Student: The target is the toxin CcdB from Burkholderiales: MARYDVYANPSVRERPHTPFLLDVQNDFIDAIGSRVVIPLRSAADFGPPALRLNPVIEVDGLEYVLDTAALGAIVRSELRQPLANLRIHQPLIAEALDALFGAY

The starting binder is a nanobody: QVQLQESGGGLVQPGGSLRLSCAASGRIPSRHLMSWFRQAPGKEREFVATARYNPPGTFYADSVQGRFTVSRDNAKNTVYLQMNSLKPEDTAVYYCAIITKDDSGNITFYWGQGTQVTVSS

Structure prediction before any mutation:
């Protein structure tokens, strides 16, 4: 598993509103059994996105909203095979994290 | 190293209010978020609200927007969650967290032990 990998949300109940989780954990892996993830929301279910904080990101030809403030941790064993990798969108994702953490 | 102590949970009727507190102690990295999460029985832990240290800022899950208010007292390293207009679906264990991001982009969570909130008629 690598940074910016996209996974199906392991919670079947949540999938209509949150189909994917985006891994934002650093690739320098230690023995920690969890990953830091940000939900990718169905655009129809998301309110007005904040410009820097909630970028719209394409996954397999469809658009999703990165709900950056809802970042969380998930047990590594709950994540299956990655479906995509969003490294090409790294600047957009980095700007969202900077907006959340109040970067410099 | 970082220790979090939640308080203020309890049993309340629908429409009622509670205020949760979380005191942080130990060495707290200068760049951090103080956040509230919750976990209902049989569900995943979910984001509720966050308070950014610097610059000050707040963020809320859609399900609590307008009903919950997060605030912090930096002198006491304490974050609060004022929960108003409580609903049965707000029933959960509420967890405090400190979330840090370093210059390399590494994100770390420090969790509290949780406090139970039960909303029932």
């Amino acid at each position: 598993m690598a940074r910016y990998d996209v996974y199906a949300n392991p919670s079947v109940r949540e999938r209509p509103h949150t189909p994917f989780l985006l891994d934002v954990q650093n690739d320098f892996i230690d023995a920690i059994g969890s990953r830091v993830v940000i939900p990718l929301r169905s655009a129809a279910d998301f309110g007005p996105p904040a410009l820097r904080l909630n970028p719209v990101i394409e996954v397999d030809g469809l658009e999703y909203v990165l709900d950056t403030a809802a970042l969380g941790a998930i047990v590594r064993s709950e994540l299956r095979q990655p479906l995509a990798n969003l490294r090409i969108h790294q600047p957009l994702i980095a700007e969202a994290l900077d907006a959340l953490f109040g970067a410099y | 190293q970082v220790q979090l102590q939640e308080s203020g949970g309890g049993l309340v009727q629908p429409g009622g209010s509670l205020r949760l507190s979380c005191a942080a102690s130990g060495r707290i990295p200068s760049r951090h978020l103080m956040s509230w999460f919750r976990q209902a029985p049989g569900k995943e832990r979910e984001f509720v609200a966050t308070a950014r240290y610097n610059p000050p800022g707040t963020f809320y899950a859609d399900s609590v927007q307008g009903r919950f208010t997060v605030s912090r007292d930096n002198a006491k390293n304490t974050v609060y969650l004022q929960m108003n207009s409580l609903k049965p679906e707000d029933t959960a264990v509420y967890y405090c967290a400190i979330i840090t991001k370093d210059d390399s982009g590494n994100i770390t969570f420090y969790w509290g032990q949780g406090t139970q909130v039960t909303v029932s008629s």

Where do they meet?

Tutor: The site includes target residues N26, V36, A69 to A73, and the C-terminal stretch from L97 to Y104. Numbering is sequential along each chain, without an antibody scheme. Every structure and binding effect here is computed, not measured.

Student: What does F109W do? In the binder's CDR3, F109 packs against target V36, L71, G72 and A73.

Tutor: It is predicted to impair binding severely. No reliable pose emerges, perhaps because this patch cannot accommodate the larger ring.

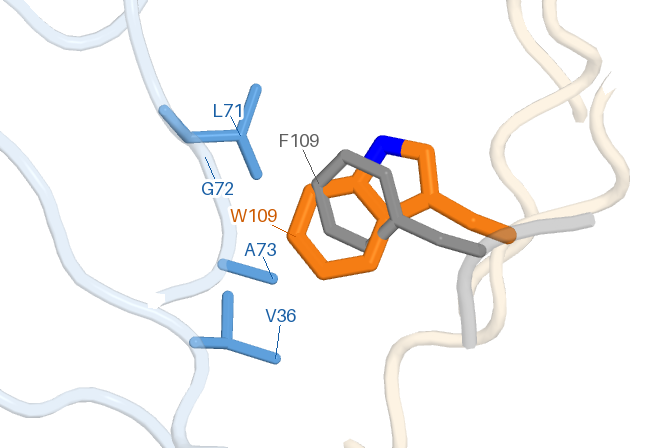
F109W beside target V36, L71, G72 and A73, with the old side chain gray, the new one orange and target residues blue. In every panel, a dashed line is a polar contact in that particular model; the discussion ignores those that don't recur across predictions.

Student: And P55K, in CDR2? The proline rests on target G102.

Tutor: That mutant comes out behind in the prediction. Lysine keeps that contact and hydrogen-bonds to target Y104, but binder R52 leaves target F101. Proline's rigidity may help hold the loop in place.

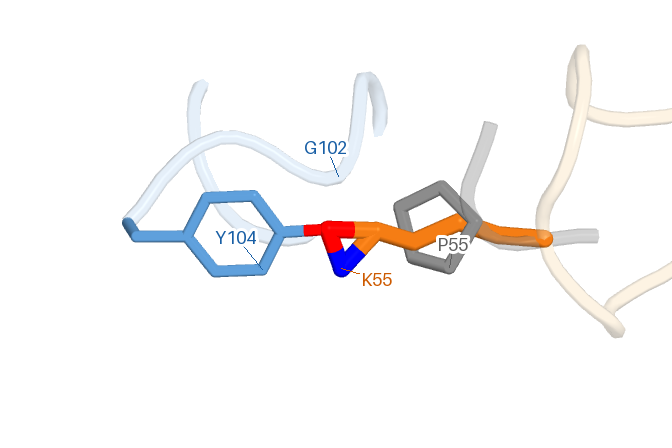
P55K with target G102 and Y104.

Student: What about I107V, where CDR3 meets target V36 and L71?

Tutor: Predicted binding is essentially unchanged. Valine touches only V36, and binder S104 loses its backbone hydrogen bond to target N26. A slightly smaller hydrophobic group apparently suffices.

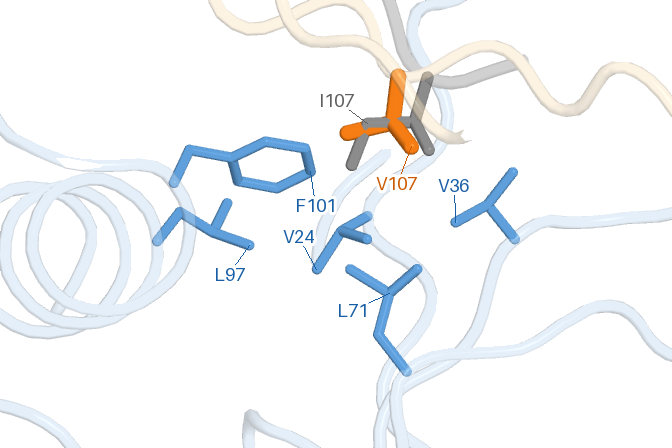
I107V with target V24, V36, L71, L97 and F101.

Student: L33 in CDR1 lies against target L100 and F101. How does L33G fare?

Tutor: It falls far behind in the prediction. Glycine only grazes target F101 and A103, and the pose shifts, bringing binder R45 against target A73. Leucine probably supplies hydrophobic filling that seats the binder.

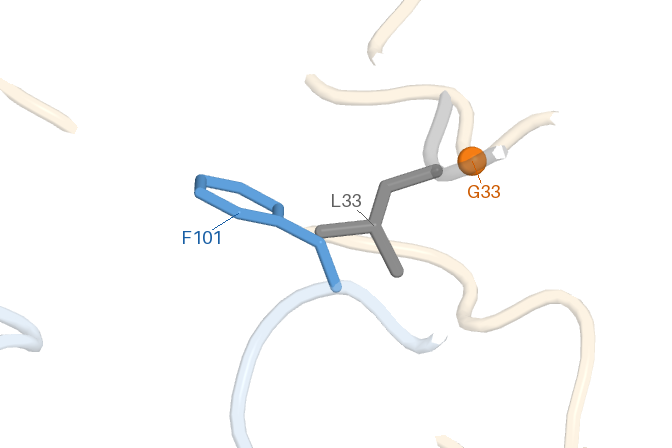
L33G near target F101, with the old binder superimposed on the new pose.

Student: Suppose the isoleucine against target V36 and L71 becomes threonine, I107T?

Tutor: The prediction is a large loss of binding, with no dependable pose. Threonine is about the size of the tolerated valine, so the likely problem is its hydroxyl amid hydrophobic neighbours.

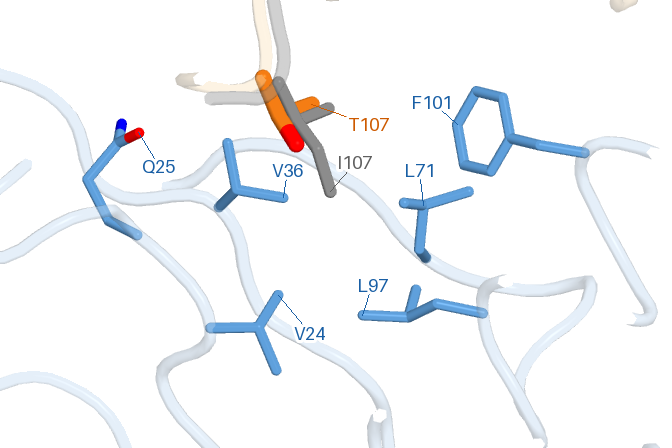
I107T overlaid on the earlier design's pose, with target V36, L71, L97 and F101.

Student: R31 in CDR1 leans on target Y104. What happens with R31K?

Tutor: It comes out about level in the prediction. Lysine makes no lasting target contact, suggesting that arginine's contact is worth little in this design.

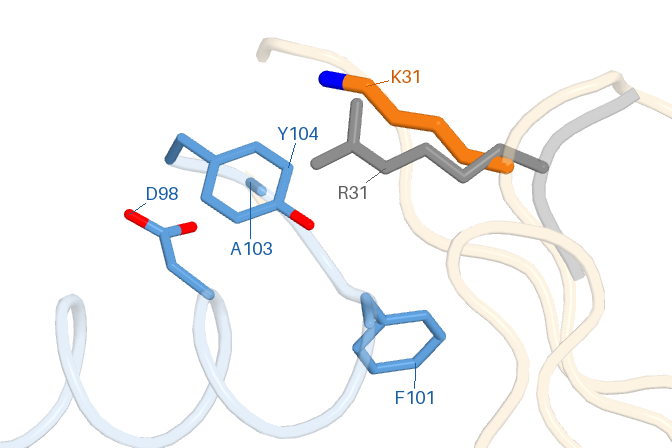
R31K near target D98, F101, A103 and Y104.

Student: And R31S, replacing that same arginine beside target Y104?

Tutor: Predicted binding again hardly moves. Serine just brushes target F101, so neither length nor charge seems necessary here at present.

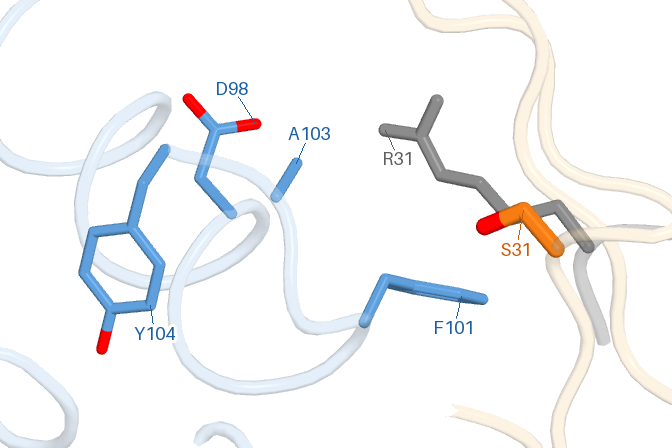
R31S near target D98, F101, A103 and Y104.

Student: How about R31F, putting a ring where arginine meets target Y104?

Tutor: This is predicted to impair binding. Phenylalanine finds no stable contact, but neither does lysine, so contacts alone don't explain it. A rigid hydrophobic ring may suit the spot less than a polar group.

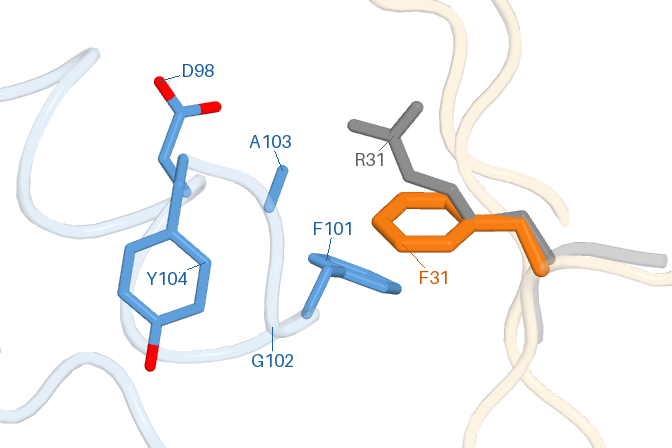
R31F near target D98, F101 and Y104.

Student: Binder I99, in CDR3, touches target F101. What does I99F give?

Tutor: No appreciable change in predicted binding. The ring adds target L71 and G72, while binder I107 and F109 lose L71 and S104 loses its bond to target N26. Gains and losses seem to cancel.

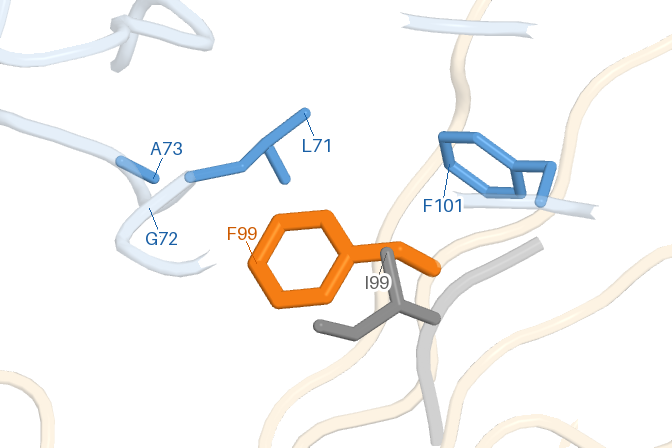
I99F with target L71, G72, A73 and F101.

Student: R52 in CDR2 hydrogen-bonds to the backbone of target A99 and L100 and packs against F101. What about R52G?

Tutor: The mutant comes out behind in the prediction. Glycine makes no sustained contact. Arginine probably suits the end of this target helix, where exposed carbonyls welcome a positively charged hydrogen-bond donor.

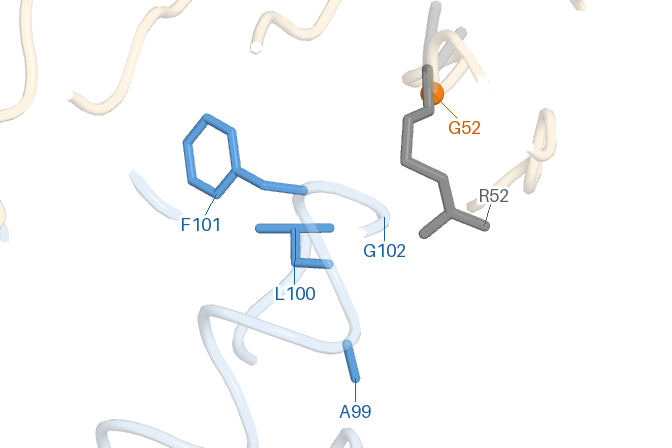
R52G with target A99, L100, F101 and G102.

Student: Its binder neighbour Y53 has no persistent target contact. What does Y53K do?

Tutor: It is predicted to improve binding, and becomes the running best. Lysine has no persistent contact either, but binder N54 gains a backbone-to-backbone hydrogen bond with target A103. The benefit may be indirect, through the shape of CDR2.

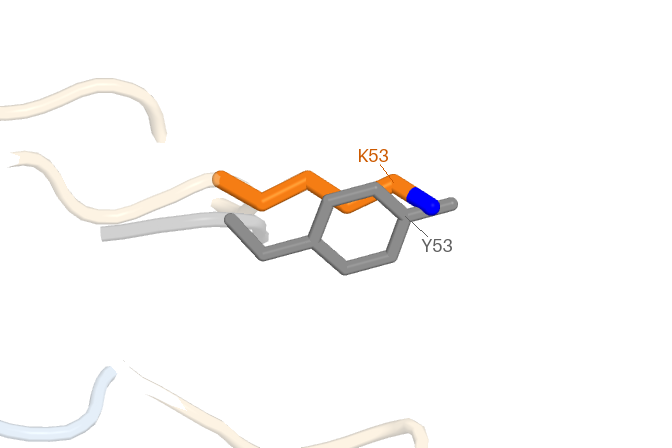
Y53K, with no target residue close enough to be drawn.

Student: With K53 carried forward, what about R52D, at the arginine that meets target A99, L100 and F101?

Tutor: It lands far behind the running best in the prediction, without a trustworthy pose. Aspartate cannot donate those hydrogen bonds, and its negative charge probably repels the carbonyls.

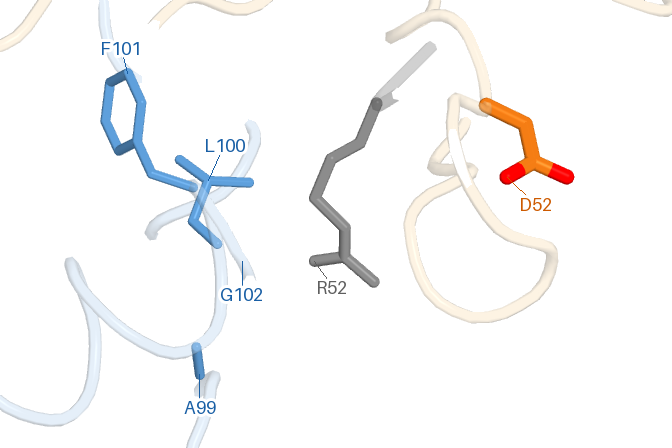
R52D overlaid on the earlier design's pose, with target A99, L100, F101 and G102.

Student: And R52W, against those same target residues?

Tutor: Predicted binding is heavily impaired, and again no pose is convincing. Tryptophan likely crowds the helix end without reproducing arginine's bonds, which could be why it costs more than glycine.

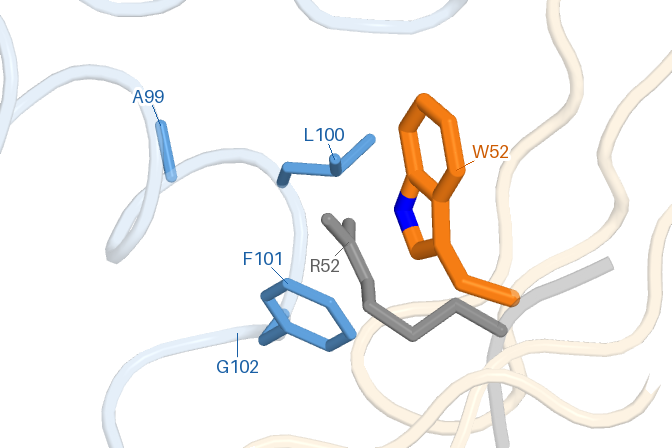
R52W with target A99, L100, F101 and G102.

Student: Binder K101, in CDR3, packs against target L97 and F101 and forms a salt bridge with D98. How does K101M do?

Tutor: It comes out ahead in the prediction, so the running best now carries Y53K+K101M. Methionine keeps both packing contacts and gives up the salt bridge. An uncharged chain plausibly suits these hydrophobic neighbours better, since it avoids partly burying a charge.

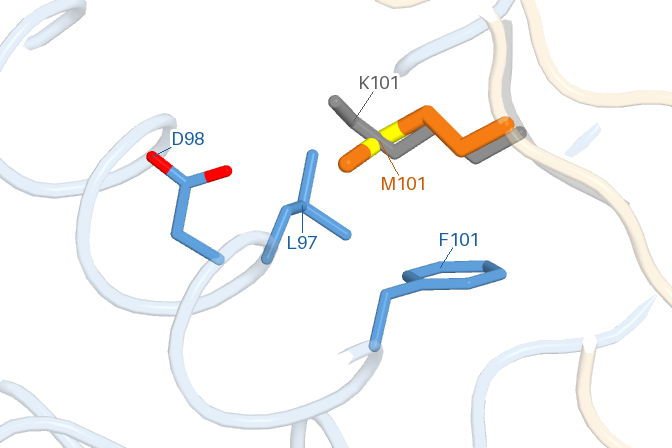
K101M with target L97, D98 and F101.

Student: What does R31S do on this background? Binder R31 now forms a salt bridge with target D98, packs against F101 and Y104, and hydrogen-bonds to Y104 and the G102 backbone.

Tutor: Here it is predicted to impair binding. Serine only skims target F101, and binder N54 loses its bond to target A103. The substitution was neutral earlier, but arginine now appears to have much more to lose.

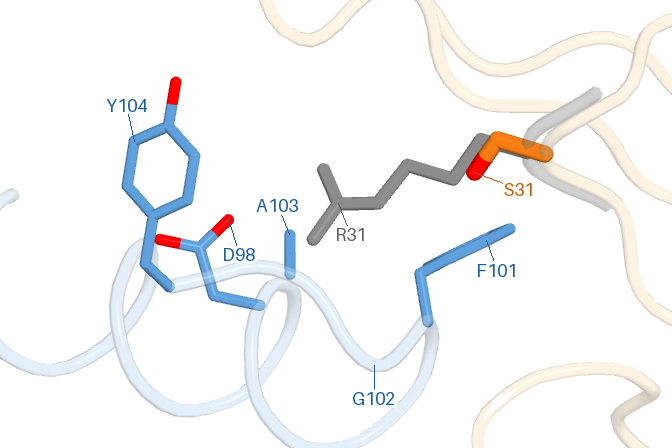
R31S with target D98, F101, G102, A103 and Y104.

Student: And L33F, at the leucine against target L100 and F101?

Tutor: The prediction puts it far behind. Phenylalanine keeps both contacts and adds target L71, and CDR3 gains bonds to target Q25 and N26. However, binder F37 leaves target G72, R52 loses its bond to L100, and N54 its bond to A103. Together with glycine, this suggests a space sized for leucine.

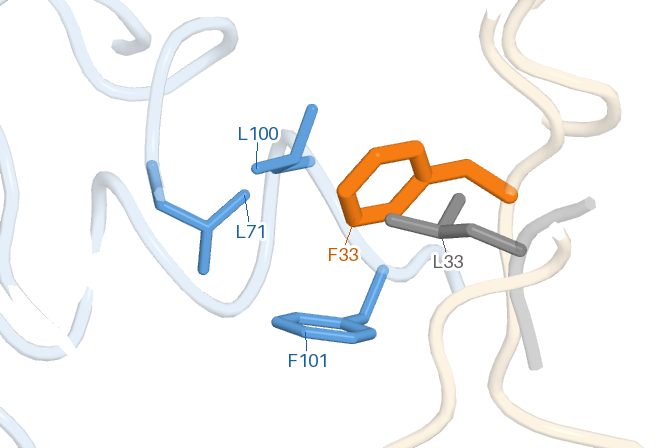
L33F with target L71, L100 and F101.

Student: Binder P55 now only lightly touches target G102 and A103. What about P55E?

Tutor: This mutant comes out behind in the prediction. Glutamate packs against G102 and hydrogen-bonds to the A103 backbone, but binder N54 loses its own bond there, and R52 loses its L100 bond and F101 contact. Both charges disturb R52, which points to proline shaping the loop.

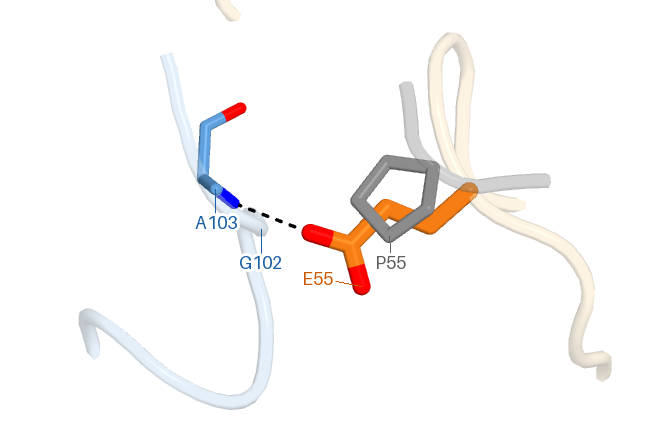
P55E with target G102 and A103.

Student: Which design is best overall?

Tutor: The one with Y53K+K101M. It comes out far ahead of the start in the prediction, with a confidently modelled interface: QVQLQESGGGLVQPGGSLRLSCAASGRIPSRHLMSWFRQAPGKEREFVATARKNPPGTFYADSVQGRFTVSRDNAKNTVYLQMNSLKPEDTAVYYCAIITMDDSGNITFYWGQGTQVTVSS

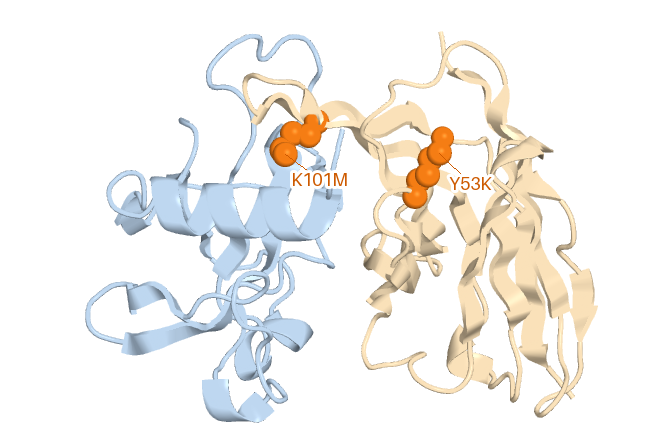
The final complex, with the target pale blue, the binder pale orange and side chains that differ from the start as orange spheres.

Student: So what does this target want from a binder?

Tutor: The predictions favor well-fitted hydrophobic side chains against target V36, L71, L97, L100 and F101. On the binder, that means leucine at 33, phenylalanine at 109, methionine at 101, isoleucine or valine at 107, and isoleucine or phenylalanine at 99. Framework F37 and F47, with F59 in CDR2, extend the packing, though no mutant tests them.

Around the target's C-terminus, they favor binder R52 for the backbone carbonyls, K53 and P55 apparently for loop shape, and R31 once it engages target D98 and Y104. They disfavor extra bulk at 33 or 109, glycine at 33, a hydroxyl at 107, phenylalanine at 31, charged replacements for P55, and every tested replacement for R52. A new contact is not enough when it disturbs the ones already there.